An arginine on a loop of the target, N-acetylmuramoyl-L-alanine amidase from a candidate division TA06 bacterium, offers a binder both a positive charge and a long side chain to lie against. The binder here is a 124-residue nanobody, numbered sequentially rather than by an antibody scheme. All structures and binding effects below are computed, not measured.

Target sequence: MKTKWIKSPNCDERECECISMIVIHYTALSLSETIKRFKDKNSEASAHYIIDRDGSITQMVKDEKKAWHAGESEFEGKSHVNGFSIGIELVNWGPLRKKGGRFYTWKNDWSEPYDGETPVISKDGCWQPFSEEQYESLVQLMKTLLRRYPSITRERIKGHCDLCVPRGRKIDPGDAFDWGKVLGAVFT

Starting binder: QVQLVESGGGLVQPGGSLRLSCAASGFTVSDYDMGWFRQDPGKEREFVAALTGFEGRTAYADSVKGRFTISRDNAKNTLYLQMNNPKPEDTAVYYCARLSFNDLRLTGRGYDYWGQGTQVTVSS

Structure prediction before any mutation:
Amino acid sequence: MKTKWIKSPNCDERECECISMIVIHYTALSLSETIKRFKDKNSEASAHYIIDRDGSITQMVKDEKKAWHAGESEFEGKSHVNGFSIGIELVNWGPLRKKGGRFYTWKNDWSEPYDGETPVISKDGCWQPFSEEQYESLVQLMKTLLRRYPSITRERIKGHCDLCVPRGRKIDPGDAFDWGKVLGAVFT
Amino acid sequence: QVQLVESGGGLVQPGGSLRLSCAASGFTVSDYDMGWFRQDPGKEREFVAALTGFEGRTAYADSVKGRFTISRDNAKNTLYLQMNNPKPEDTAVYYCARLSFNDLRLTGRGYDYWGQGTQVTVSS
Repeated sequence: MKTKWIKSPNCDERECECISMIVIHYTALSLSETIKRFKDKNSEASAHYIIDRDGSITQMVKDEKKAWHAGESEFEGKSHVNGFSIGIELVNWGPLRKKGGRFYTWKNDWSEPYDGETPVISKDGCWQPFSEEQYESLVQLMKTLLRRYPSITRERIKGHCDLCVPRGRKIDPGDAFDWGKVLGAVFT
Repeated sequence: QVQLVESGGGLVQPGGSLRLSCAASGFTVSDYDMGWFRQDPGKEREFVAALTGFEGRTAYADSVKGRFTISRDNAKNTLYLQMNNPKPEDTAVYYCARLSFNDLRLTGRGYDYWGQGTQVTVSS
């Protein structure tokens, strides 16, 4: 597994907690924009891993350090999910808007044309699909993390939407993310 | 230097409307998750509404759904809370905040950046 290292300053020490959770996000930004944001001390945001559209993996925070990806969060009554989790960001626009037969990203007040893959349509909107290369890299990365951190069980691999406080505050990784595909591949 | 300044509070009658503003400086509002919170004296701050950075997804406390609307004006770098049909129980000091992906331990009071607040009083 090829992983590029680009250090983020937006990290600190995990207190005495085991790594026991993986949290999946989308970036709403390109890879380069995400790296720039996670290198900027003023953003106060980071993740351990970013997976680009071609499946390339960039690591920005060492696993043993706390990345700042979950924000106000709770899982099974325990707050501060950053402290016991690995944050993985998938390069993806998230939601798209349909106007006049075309799709648009959030950029420039929803005026930036979307020219990517056929969007996924759900009850909750239109979404950029994740690439096959992203799924392959994510599965490979997750298998490596599960071997390293056996406290990570199937039930502790969640989306940001599943743990944000209050629920509904965050929606990532969104309705285009194929949980069955990923969890089926990791746990077979 | 990050600053958040709320304004637009005051006295409002039930069934009326009021628009709160939060002028932000030192950062671009649309790049961050933003929120409105409220607090009665001696009580904990209560979540009211949130707006995600970039894609602008909204979330609301159940007590205000359908009555309050969070929005932003990127050109003015300003966050808004439109309060329609306010009730006496909406009386509080309202704060806007920049929400952090850090779990807020490093910034002290358990939150990232907050304004000074603006008082909203709903008369009976």

In the starting model, binder D33 in CDR1 forms salt bridges with that arginine, target R169, and its neighbour K170. CDR2 sets F54 and E55 against the region around target Y26 and W106, while CDR3 brings F101 to target W68 and H69. Each candidate makes two changes to the parent sequence, the best binder so far.

## Candidate 1

The variant with F to V at position 54 and N to Q at position 102 is predicted to bind far worse. In the parent sequence, F54 rests against target A28, L29, R37 and W106, and N102 against target W68. The variant cannot be placed reliably, so its contacts are unknown.

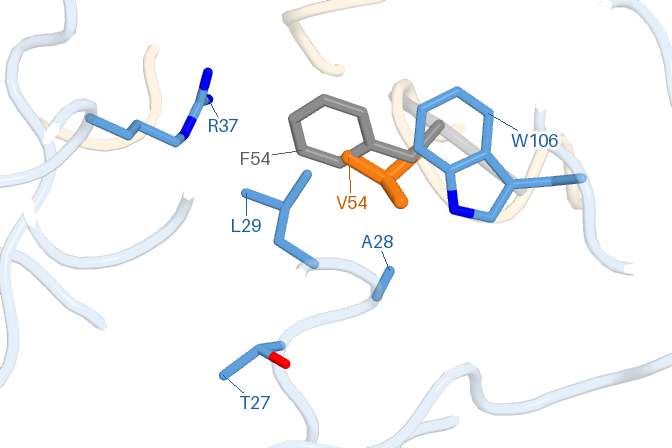
F to V at position 54, overlaid on the parent pose, with the old side chain gray, the new one orange and target A28, L29, R37 and W106 blue. Here and below, any dashes link polar atoms that lie close in one sampled model; the text counts only contacts that most of the models share.

## Candidate 2

Carrying F to L at position 54 and Y to E at position 113, the modelled complex appears much less stable. Leucine keeps target A28, L29 and W106 but misses R37. Binder E113 loses the tyrosine's hydrogen bond to target E44, and the two acids may repel each other.

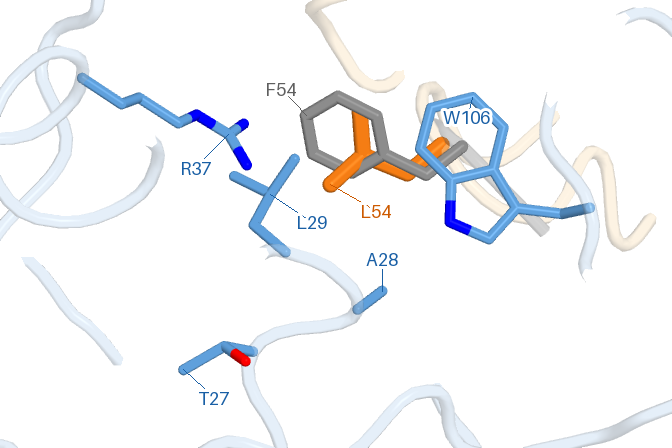
F to L at position 54, with target A28, L29, R37 and W106.

## Candidate 3

The variant with F to Q at position 54 and A to L at position 59 has far worse computed binding. Polar Q54 retains only target A28 and W106. L59 presses on target G168 and R169, which alanine only grazes. The pose shifts, and binder R57 gains a hydrogen bond to the target G168 backbone while binder Y113 loses its bond to target E44.

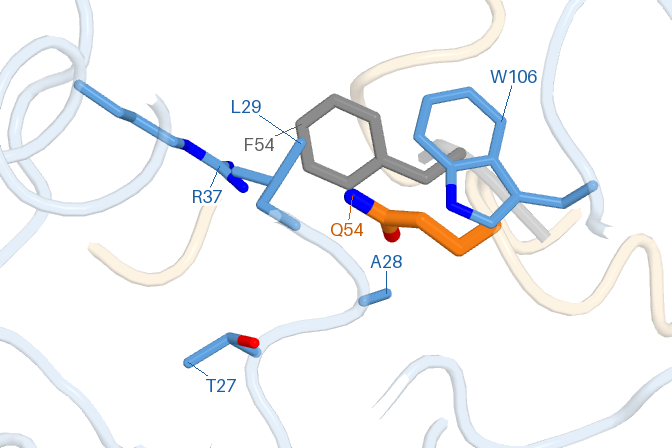
F to Q at position 54, with target A28, L29, R37 and W106.

## Candidate 4

Changing A to V at position 59 and S to L at position 100 is expected to make binding much weaker. Both original side chains are small, with A59 brushing target G168 and R169, and S100 target E44, G71 and E72. Added bulk may be hard to accommodate, but no dependable pose emerges to test this.

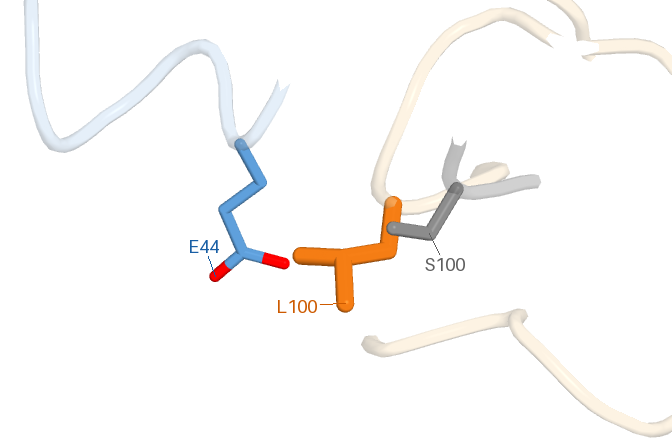
S to L at position 100, overlaid on the parent pose near target E44.

## Candidate 5

The variant with R to W at position 98 and N to A at position 102 is predicted to bind far worse. W98 lies against target S43 but lacks the arginine's hydrogen bond to the target N42 backbone. A102 still touches target W68, so the visible loss is at position 98, although neither change is isolated.

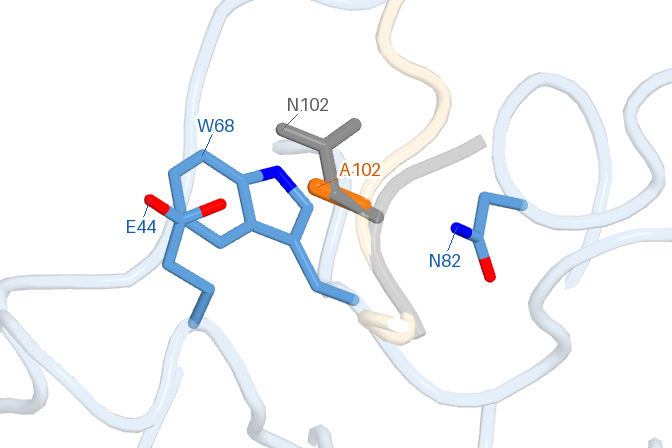
N to A at position 102, with target E44, W68 and N82.

## Candidate 6

Carrying R to P at position 98 and Y to F at position 113, the modelled complex appears much less stable. Its pose is uncertain. Chemically, the changes remove the groups that hydrogen-bond to the target N42 backbone and to target E44, and proline may also distort the base of CDR3.

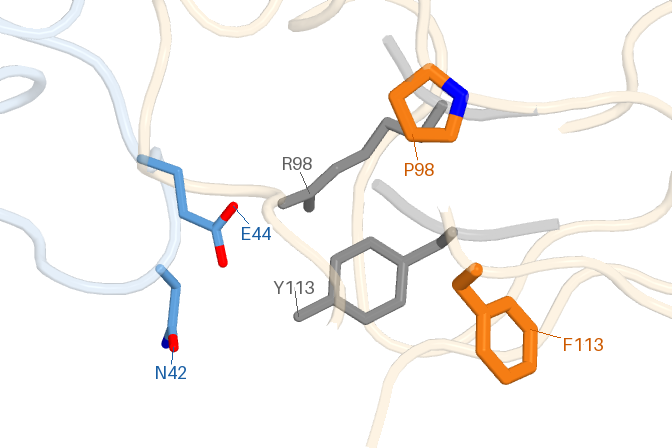
R to P at position 98 and Y to F at position 113, overlaid on the parent pose near target N42 and E44.

## Candidate 7

The variant with T to I at position 58 and T to Y at position 107 has far worse computed binding. Position 58 gives up a faint contact with target G168. Position 107, previously without a steady partner, now meets target E72, as does binder L106. These gains may not offset the loss of the hydrogen bond from binder Y113 to target E44.

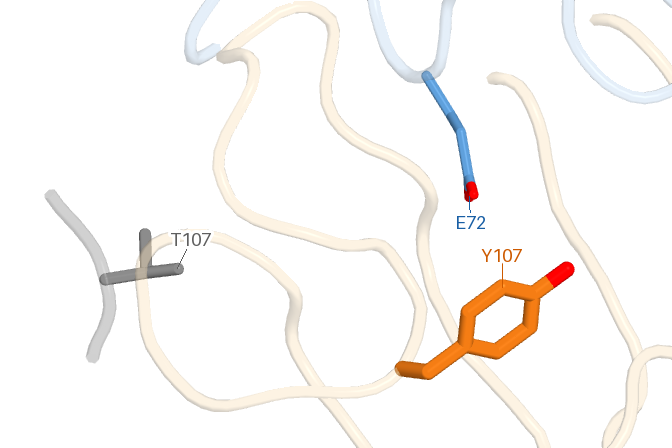
T to Y at position 107 near target E72, with the parent binder overlaid on the new pose.

## Candidate 8

Changing R to H at position 98 and D to L at position 112 is expected to make binding much weaker. The shorter histidine only skims target N42 and S43, losing the backbone hydrogen bond. Position 112 has no steady target contact in either form, so any effect is probably indirect. The binder shifts, separating its F101 from target H160 and breaking its Y113 bond to target E44.

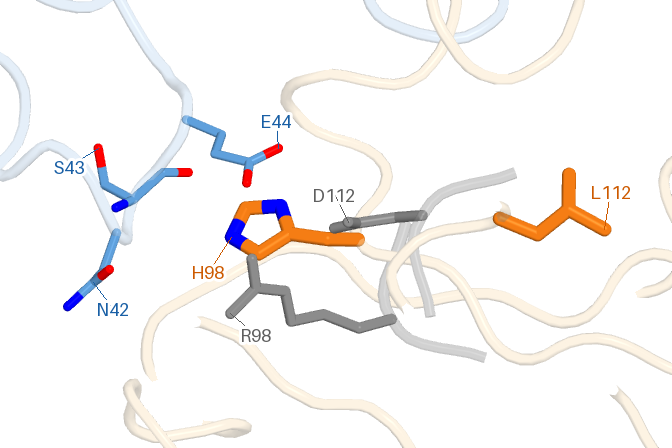
R to H at position 98 and D to L at position 112, with target N42, S43 and E44.

## Candidate 9

The variant with D to E at position 33 and A to W at position 59 is predicted to bind far worse. E33 keeps the salt bridge to target R169 but not to K170. W59 covers target P166 and G168, possibly displacing binder F47, which loses P166. Binder F54 and E55 also lose their packing against target R37 and Y26, respectively.

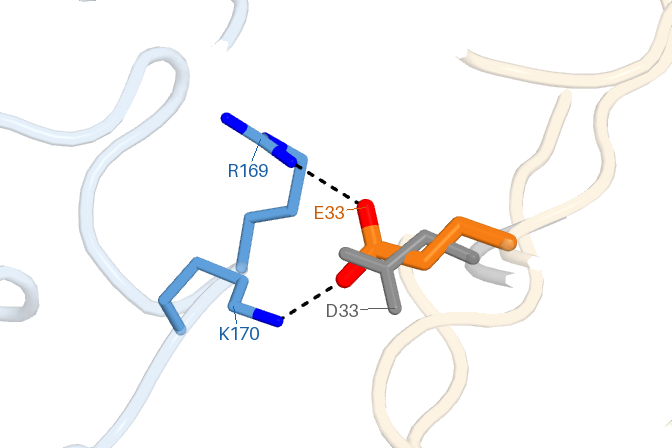
D to E at position 33, with target R169 and K170.

## Candidate 10

Carrying F to M at position 54 and F to L at position 101, the modelled complex appears much less stable. M54 loses target L29 and R37. L101 preserves the backbone hydrogen bonds to target G71 and N82 and still touches H69, but loses A45, W68 and H160. Reduced surface coverage at either position could contribute.

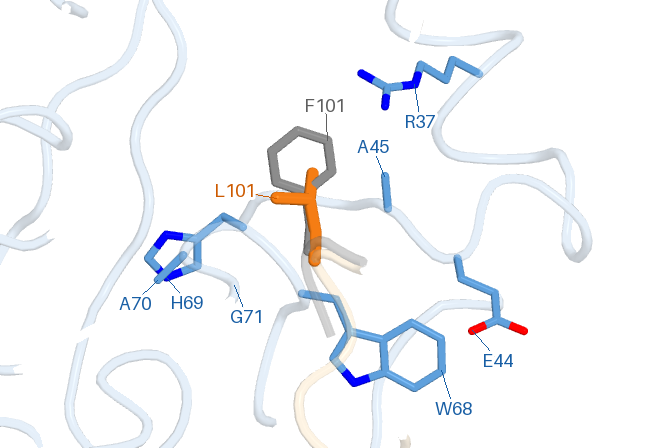
F to L at position 101, with target A45, W68, H69 and G71.

## Candidate 11

The variant with A to I at position 59 and D to Y at position 103 has far worse computed binding. The parent D103 forms a salt bridge with target K66 and lies against H80 and N82. Neutral tyrosine cannot supply that charge, and isoleucine adds bulk near target G168, but the pose is too uncertain to assign a cause.

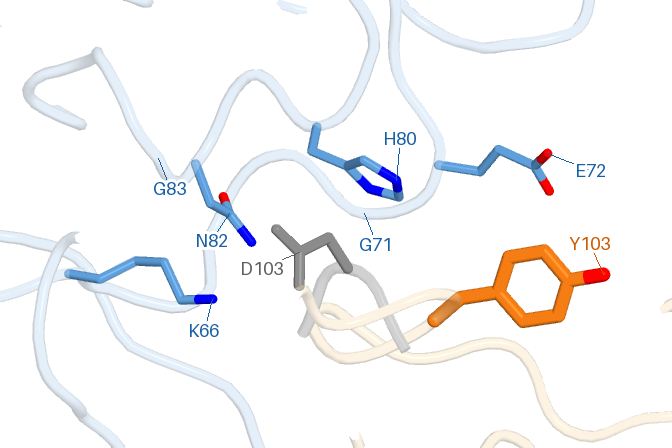
D to Y at position 103, overlaid on the parent pose near target K66, H80 and N82.

## Candidate 12

Changing Y to W at position 32 and F to W at position 54 is expected to make binding much weaker. The parent Y32 hydrogen-bonds to the target N42 backbone and touches S43. The larger rings may fit poorly there or beside target W106, though no reliable pose is available.

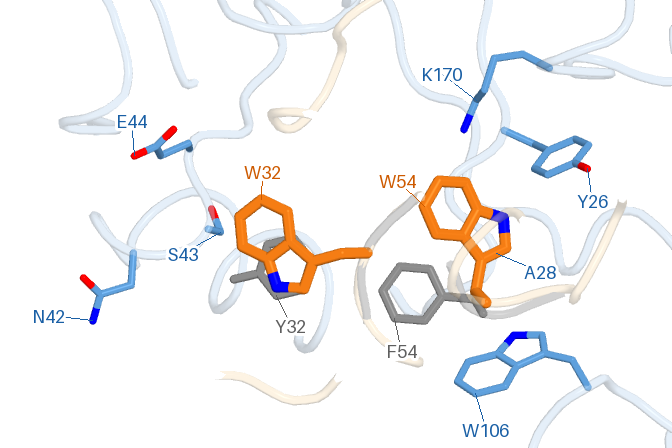
Y to W at position 32 and F to W at position 54, overlaid on the parent pose near target A28, N42, S43 and W106.

## Candidate 13

The variant with T to V at position 52 and R to L at position 57 is predicted to bind far worse. V52 sits more firmly against target R169 than threonine does, while L57 keeps target I171 and loses P95. These modest differences do not explain so large a drop, although both changes remove polar groups near a charged loop.

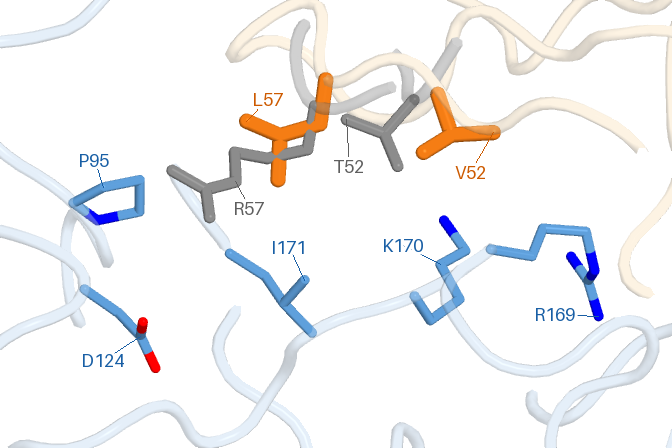
T to V at position 52 and R to L at position 57, with target P95, D124, R169, K170 and I171.

## Candidate 14

Carrying Y to H at position 32 and Y to L at position 111, the modelled complex appears more stable. H32 keeps target S43 but gives up the hydrogen bond to N42, and position 111 has no steady target contact before or after. Binder R98 gains a salt bridge with target E44. This may outweigh two further losses: the backbone bond from binder D31 to target R37, and the contact of binder F54 with target A28. Both changes enter the parent sequence, their separate effects unresolved.

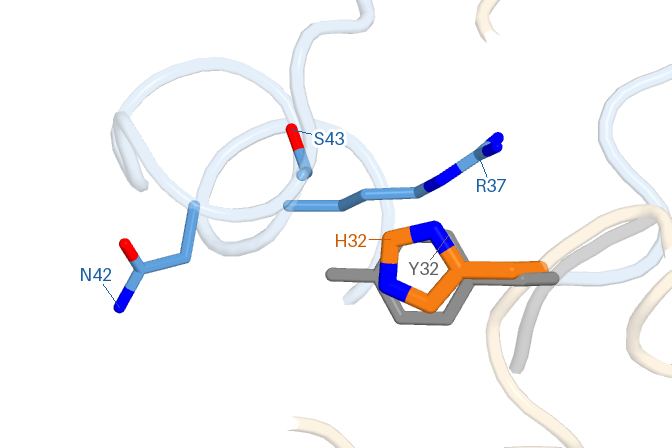
Y to H at position 32, with target R37, N42 and S43.

## Candidate 15

The variant with D to E at position 33 and L to T at position 106 has worse computed binding than the new parent sequence. E33 keeps both salt bridges this time, and binder T106 trades contacts with target R14 and E15 for a hydrogen bond to E72. Despite gains elsewhere, binder E55 loses its packing on target Y26, R57 leaves target P95, and R98 loses its bond to target N42. The longer acid may disturb nearby CDR2.

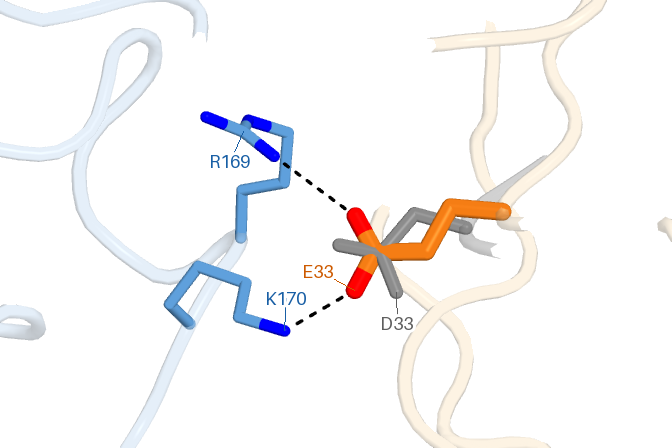
D to E at position 33, with target R169 and K170.

## Candidate 16

Changing F to Q at position 101 and T to R at position 107 is expected to leave binding about the same. Q101 retains target A45, W68 and H69 and both backbone hydrogen bonds, losing only H160, which suggests that glutamine can cover much of the ring's surface. Position 107 loses target D12, binder F54 regains target A28, and binder S100 loses a hydrogen bond to target E44. Neither change is kept.

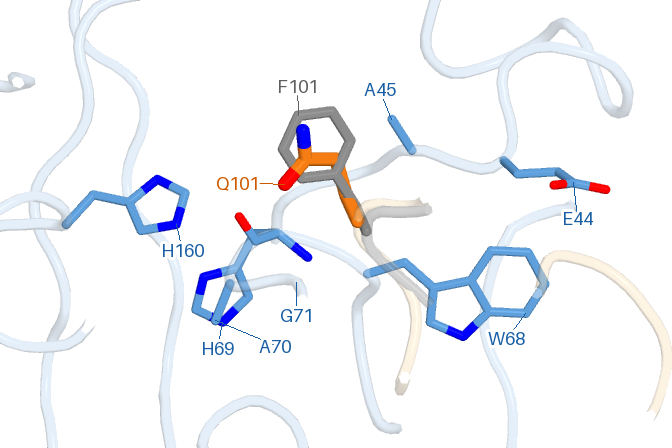
F to Q at position 101, with target A45, W68, H69, G71 and H160.

## Candidate 17

The variant with R to H at position 57 and L to Y at position 99 is predicted to bind better. H57 keeps target I171 and exchanges the P95 contact for a hydrogen bond to the G168 backbone. Y99 lies against target R169, which leucine scarcely reaches. Aromatic rings suit arginine's flat, charged end, and less positive charge at position 57 may suit this basic loop. Either could account for the gain, and both changes are kept.

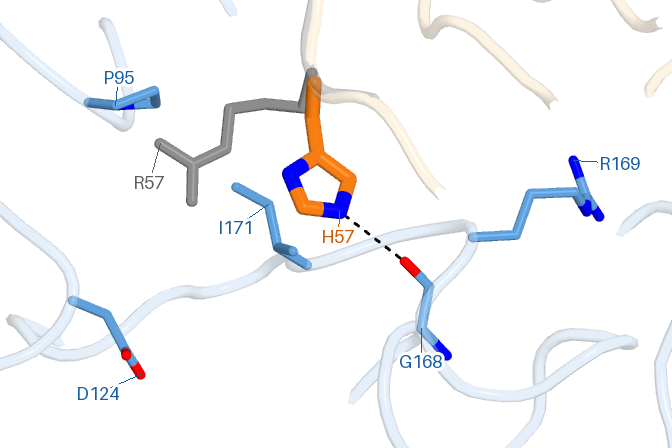
R to H at position 57, with target P95, G168, R169 and I171.

## What the predictions favor

The best design is candidate 17, which differs from the start by Y to H at position 32, R to H at position 57, L to Y at position 99 and Y to L at position 111.

Final binder: QVQLVESGGGLVQPGGSLRLSCAASGFTVSDHDMGWFRQDPGKEREFVAALTGFEGHTAYADSVKGRFTISRDNAKNTLYLQMNNPKPEDTAVYYCARYSFNDLRLTGRGLDYWGQGTQVTVSS

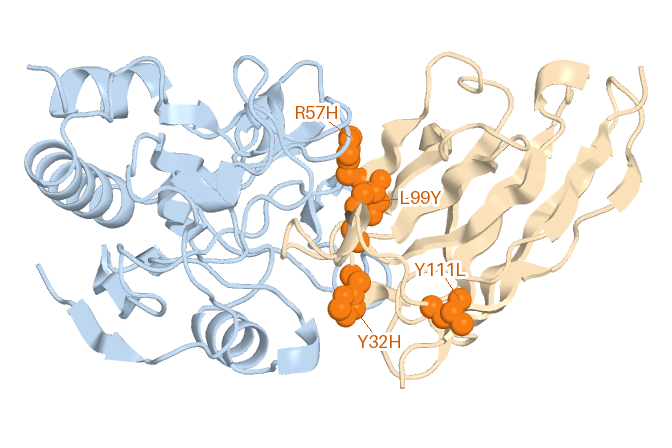
The whole final complex, with the target pale blue, the binder pale orange and the side chains that differ from the start as orange spheres.

Because the changes come in pairs, preferences at single positions remain inferences. The predictions favor acids opposite the target's basic residues: binder D33 against target R169 and K170, and binder D103 against target K66. Around the target's R169 loop, they favor histidine at binder position 57 together with tyrosine at 99. Histidine at 32 with leucine at 111 is likewise favored as a pair.

Phenylalanine appears best suited to binder position 54, where it spans target A28, L29, R37 and W106. Position 101 seems to need its backbone hydrogen bonds and a side chain covering target A45, W68 and H69, though not necessarily an aromatic one. Target E44 draws polar partners, with hydrogen bonds from binder S100 and Y113 and a salt bridge from binder R105 in the final model.

The predictions argue against enlarging binder A59, lengthening D33, removing the Y113 hydroxyl, or replacing F54 or D103. Every candidate that replaces R98 also fares poorly, although that residue is not among the final contacts. Extra hydrophobic contact is not favored when it comes at the cost of established interactions.